# Fitting a nanobody to a minor capsid protein

In one strand of the target, a minor capsid protein, sits a glycine. With no side chain to cover it, its backbone lies open to a binding partner, and the nanobody (VHH) studied here is modelled against it. All structures and binding effects described below come from computation, and none has been measured.

The target sequence, which may be one domain of the protein: MQLSLYPKDPVNPTSITLNQKTATGQVGATKQLTASVEPSDADDKTVNWKSSADEVAKVDDTGLVTLVTAGHATITATTTNGLEATCAVTVSEAS

The starting nanobody: QVQLQESGGGLVQAGGSLRLSCTTSGRTSSIHAMSWFRQAPGEEREFVGAIIWSFDITYYADSVKGRFTISRDNAKNTFYLQMNSLKTEDTAVYYCAANTGGEGIYSADFVDYWGQGTQVTVSS

Residues are numbered sequentially along each chain, without an antibody numbering scheme. The glycine is target Gly28, and its backbone forms a hydrogen bond with His32 in the binder's CDR1 loop. In CDR2, Phe55 rests on target Lys58 and Thr66, Ile57 meets target Val68, and Tyr59 lies against target Val27 while hydrogen bonding to the Val68 backbone. In CDR3, Gly102 makes a backbone-to-backbone hydrogen bond with target Thr30, Ile105 covers target Gly28, and Tyr106 leans on target Ala94.

Each design mutates the parent sequence, meaning the best binder so far, and is compared with it.

## 1. G104P

For the binder carrying G104P, predicted association with the target is disfavored relative to the parent sequence. Gly104 in CDR3 skims the target from Gln26 to Ala29, whereas the proline design cannot be placed with confidence. Proline adds a ring, removes a backbone NH and restricts backbone angles, any of which may be unwelcome so close to the target. Gly104 stays.

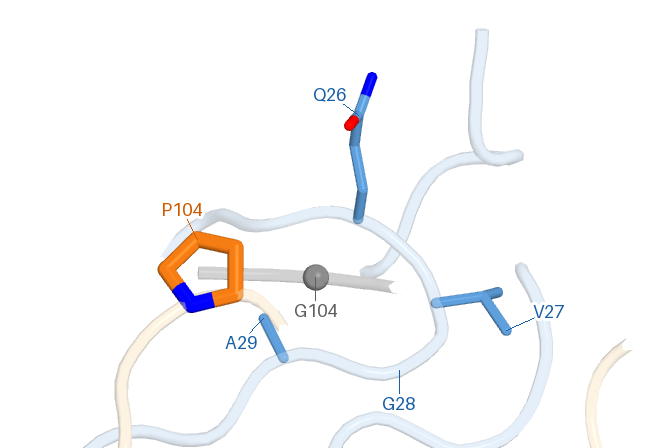
G104P near target Gln26, Val27, Gly28 and Ala29, with the old side chain in gray, the new one in orange and target residues in blue. These views use one predicted model apiece and draw its polar contacts as dashes; the discussion ignores those that don't recur across predictions.

## 2. Y106R and F110M

Here the mutations are Y106R and F110M, and predicted binding worsens. In the parent's CDR3, Tyr106 rests on target Ala94 and Phe110 grazes target Gln26. The mutant has no reliable pose. Trading two aromatic rings for flexible chains may cost packing, but the two effects cannot be separated, and neither mutation is kept.

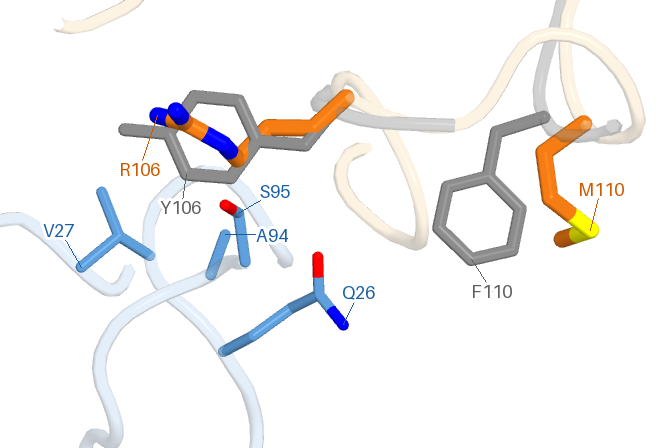
Y106R and F110M overlaid on the parent's pose, with target Gln26, Val27, Ala94 and Ser95.

## 3. F110R

The thing to know about F110R is that it is expected to weaken the interaction. Binder Phe110 has only a marginal contact with target Gln26, and the arginine's position is uncertain, so the contacts explain little. The ring may help support CDR3 in a way that a charged chain cannot. The parent sequence is unchanged.

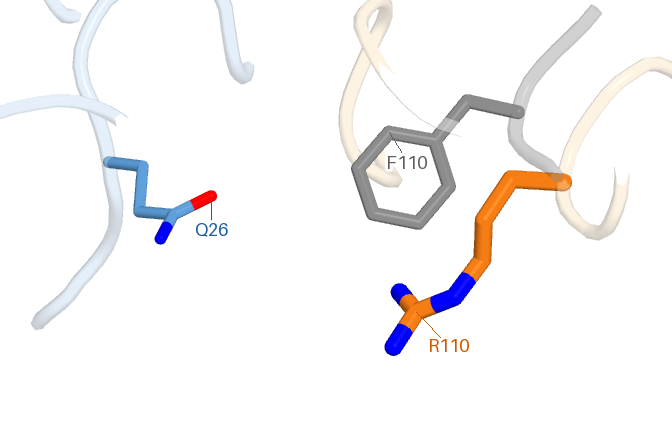
F110R beside target Gln26.

## 4. E103D

Following E103D, the target is predicted to be bound worse than by the parent sequence. Glu103 in CDR3 brushes target Gln26 and Ala29. Aspartate keeps the negative charge but holds it one carbon closer to the backbone, which might alter the loop's preferred shape. Without a dependable model of the new complex, that remains a guess. The mutation is dropped.

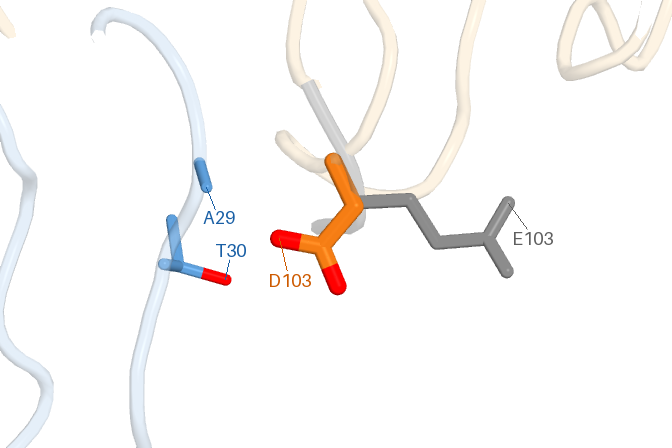
E103D overlaid on the parent's pose, with target Ala29 and Thr30.

## 5. F55E and I105N

Relative to the parent sequence, F55E with I105N is computed to disfavor complex formation. Binder Phe55 lies on target Lys58 and Thr66, and binder Ile105 on target Gly28. A glutamate could in principle pair with that lysine, but no trustworthy pose emerges to support this. Making two hydrophobic contact residues polar is a plausible cause, though either could dominate. Both mutations are discarded.

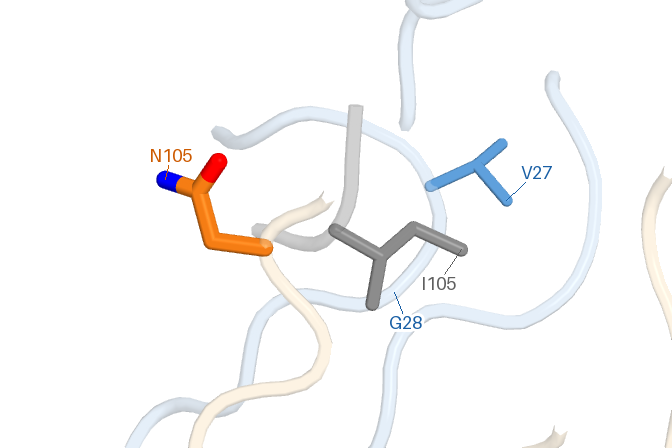
I105N overlaid on the parent's pose, with target Val27 and Gly28.

## 6. S54I

For the binder carrying S54I, modelled association is less favorable than for the parent sequence. Ser54 in CDR2 has no consistent contact with the target, and the isoleucine cannot be located reliably. Target Asp60 is nearby, so a branched hydrocarbon may be a poor match for these charged surroundings. The mutation is not carried forward.

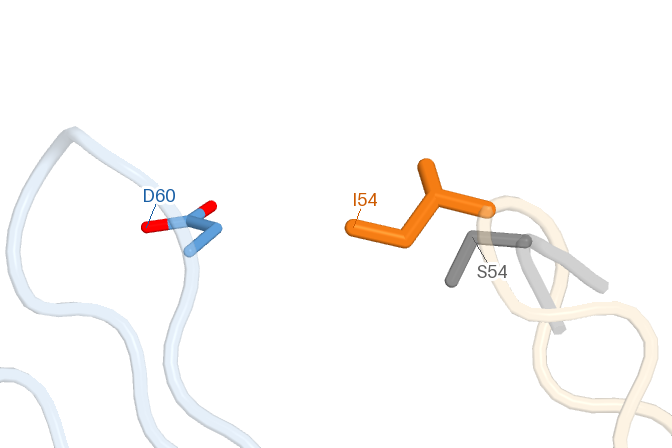
S54I near target Asp60.

## 7. G104N

With G104N, computed binding worsens. The light contact of binder Gly104 with target Gln26 through Ala29 gives way to an uncertain pose. Asparagine is polar and tolerates many backbone shapes, yet it loses ground just as proline does. This suggests that the position needs glycine's small size or its exceptional flexibility, and the parent keeps it.

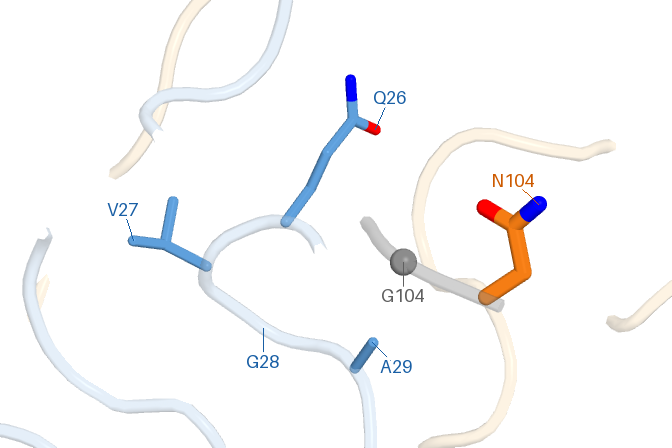
G104N alongside target Gln26, Val27, Gly28 and Ala29.

## 8. Y106Q

The point about Y106Q is that it weakens the predicted interaction. Binder Tyr106 offers target Ala94 a broad, flat ring, while the glutamine design yields no credible contacts. Glutamine can form hydrogen bonds but probably cannot replace that surface, a reading that also fits the earlier design containing arginine here. Tyr106 is retained.

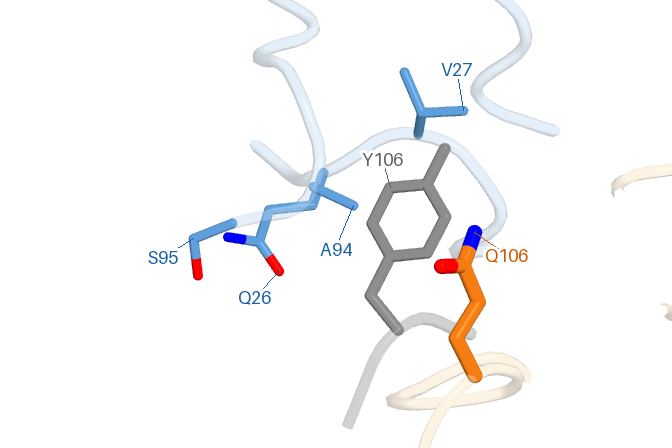
Y106Q with target Gln26, Val27, Ala94 and Ser95.

## 9. I52W

Following I52W, the target is expected to be bound less well than by the parent sequence. Ile52 in CDR2 only just reaches target Gly28 and Thr66. Such a light contact can look like room for a larger residue, but the tryptophan design finds no convincing fit. Its double ring may crowd the interface, and Ile52 stays.

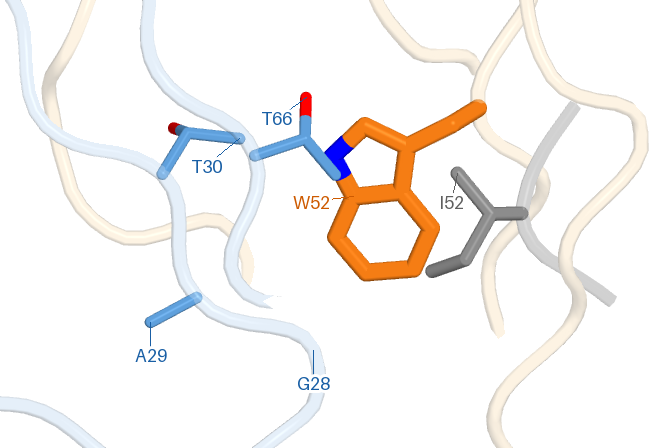
I52W with target Gly28, Ala29, Thr30 and Thr66.

## 10. I57R and I105Y

Relative to the parent sequence, I57R with I105Y seems to disfavor complex formation in the model. Binder Ile57 sits against target Val68 and binder Ile105 against target Gly28, and neither replacement can be positioned with confidence. Arginine brings a charge to a nonpolar contact, and tyrosine may be too bulky over the glycine. Either or both could be responsible, and the isoleucines remain.

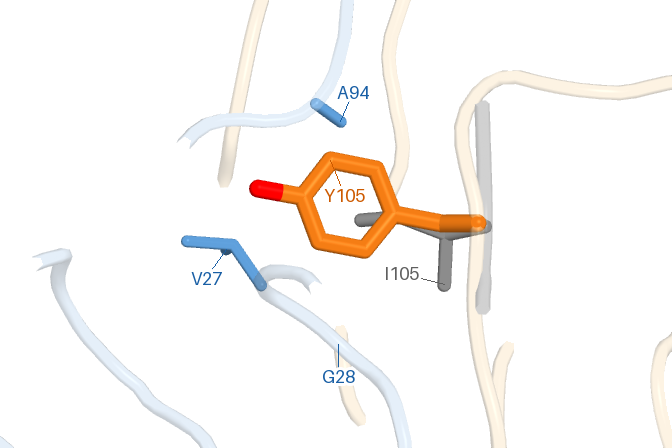
I105Y overlaid on the parent's pose, with target Val27, Gly28 and Ala94.

## 11. F55Y

For the binder carrying F55Y, predicted association is strongly favored over the parent sequence. Tyr55 in CDR2 rests on target Lys58 and Thr66 just as phenylalanine does, so the contacts alone do not explain so large a gain. An aromatic ring can lie along the hydrocarbon stem of a lysine, and the added hydroxyl may suit the polar groups around it, although no new hydrogen bond is identified. This design becomes the parent sequence.

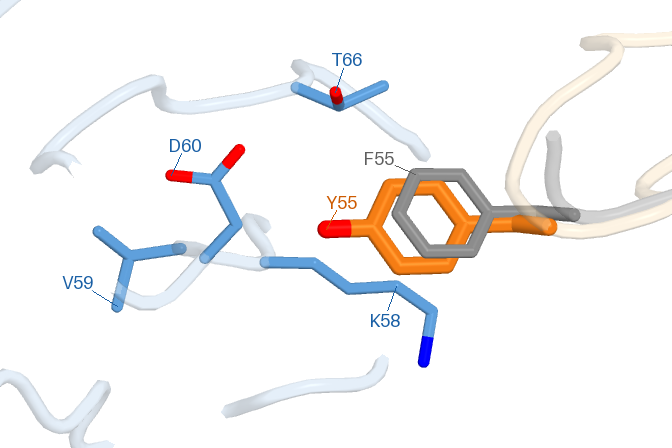
F55Y with target Lys58, Val59, Asp60 and Thr66.

## 12. I52F

The mutation here is I52F, and predicted binding worsens sharply. The glancing contacts of binder Ile52 with target Gly28 and Thr66 give way to an unresolved pose. Both phenylalanine and tryptophan do worse than isoleucine, which suggests too little room for an aromatic ring. The parent keeps Ile52.

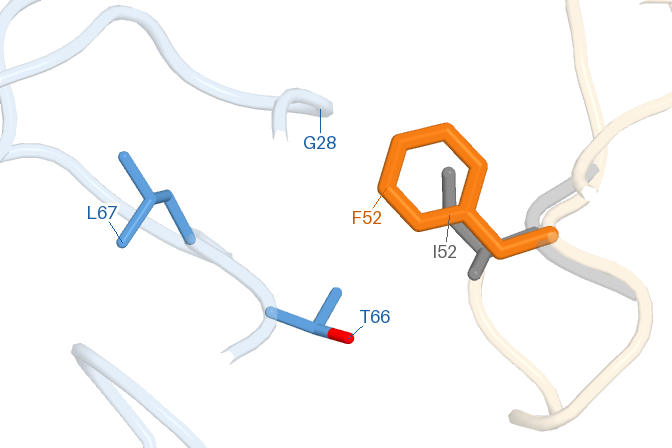
I52F overlaid on the parent's pose, with target Gly28, Thr66 and Leu67.

## 13. S54K

The thing to know about S54K is that it strengthens the modelled interaction. Where binder Ser54 has no lasting partner, Lys54 reaches target Asp60, lies against it and forms a salt bridge. Given the loss with isoleucine, the benefit probably comes from positive charge on a long, flexible chain rather than from bulk alone. S54K joins F55Y in the parent sequence.

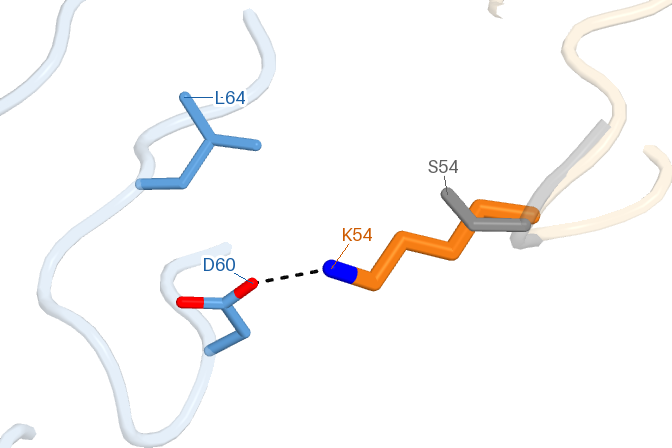
S54K with target Asp60 and Leu64.

## 14. G104Y and F110M

Following G104Y and F110M, the target is predicted to be bound far worse than by the parent sequence. In this parent, Gly104 grazes target Ala29 and Phe110 has no stable target contact. The double mutant cannot be placed reliably. A large ring at position 104 fits the idea that side chains are unwelcome there, but F110M may share the blame. Neither is kept.

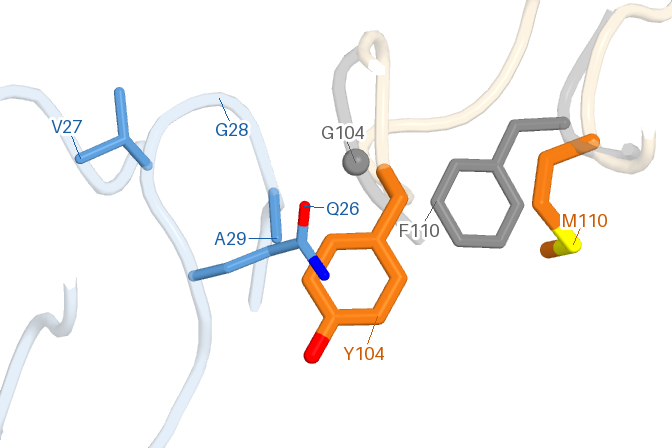
G104Y and F110M overlaid on the parent's pose, with target Gln26, Val27, Gly28 and Ala29.

## 15. G104P

Relative to the parent sequence, which now has Lys54 and Tyr55, G104P is computed to disfavor complex formation strongly. Binder Gly104 lightly touches target Ala29, and proline again leaves the pose in doubt. The gains in CDR2 apparently do not make CDR3 tolerant of a rigid residue at this position. The mutation is set aside.

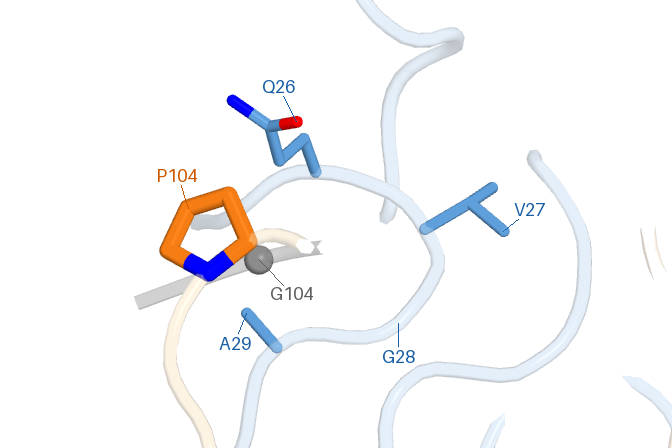
G104P overlaid on the parent's pose, with target Gln26, Val27, Gly28 and Ala29.

## 16. G101P and E103G

For the binder carrying G101P and E103G, predicted association is favored over the parent sequence. Gly101 in CDR3 has no regular target contact, whereas Pro101 sets its nonpolar ring against target Leu64. Binder Gly103 only brushes target Ala29, as the glutamate does. Compared with the parent, binder His32 also gains packing against target Thr30, and binder Gly102 gains a backbone hydrogen bond to Thr30, a link also seen in the starting design.

Proline may steady the loop while the new glycine lets it settle against the strand. Neither mutation is tested alone, so the credit belongs to the pair, and both are carried forward.

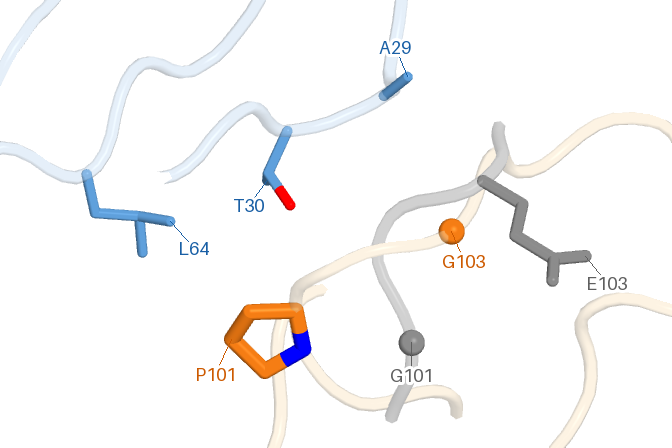
G101P and E103G with target Ala29, Thr30 and Leu64.

## The resulting nanobody

The best design overall carries S54K, F55Y, G101P and E103G. It is predicted to bind far better than the starting nanobody, with moderate confidence in the modelled interface.

Its sequence: QVQLQESGGGLVQAGGSLRLSCTTSGRTSSIHAMSWFRQAPGEEREFVGAIIWKYDITYYADSVKGRFTISRDNAKNTFYLQMNSLKTEDTAVYYCAANTPGGGIYSADFVDYWGQGTQVTVSS

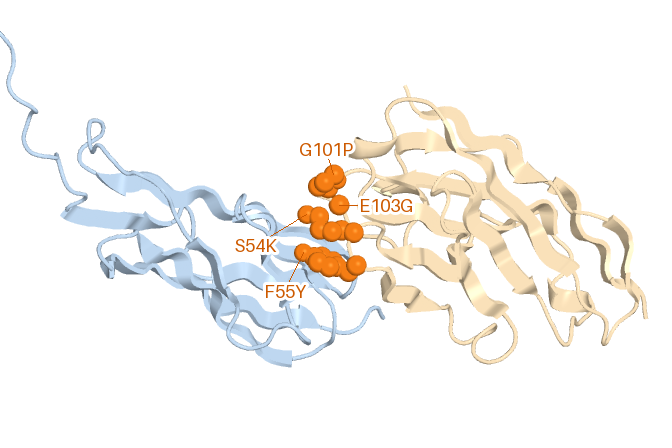
The whole final complex, with the target in pale blue, the binder in pale orange and the side chains that differ from the start as orange spheres.

## What this target wants from a binder

In CDR2, the predictions favor a lysine at position 54 to pair with target Asp60, and a tyrosine at 55 to lie on target Lys58 and Thr66. Beside them, the final model has hydrophobic Ile57 against target Lys58 and Val68. Binder Tyr59 covers target Val27 and Gly28 and hydrogen bonds to the Val68 backbone, while His32 in CDR1 bonds to the Gly28 backbone and rests on target Thr30.

In CDR3, they favor nonpolar contacts on either side of a run of glycines. Pro101 meets target Leu64, Ile105 covers target Gly28, and aromatic Tyr106 lies on target Val27 and Ala94. Between them, Gly102 bonds through its backbone to target Thr30, followed by Gly103 and Gly104. Binder His32, Tyr59 and Gly102 are never mutated, so the case for them rests on modelled contacts alone.

The predictions argue against aromatic rings at binder position 52, isoleucine at 54, aspartate at 103, a side chain at 104 and loss of the rings at 106 or 110. Replacing Ile57 or Ile105 also looks unfavorable, though only double mutants speak to this. Within CDR3, placement matters as much as chemistry: proline is part of a favored pair at position 101, yet it is disfavored just three residues along.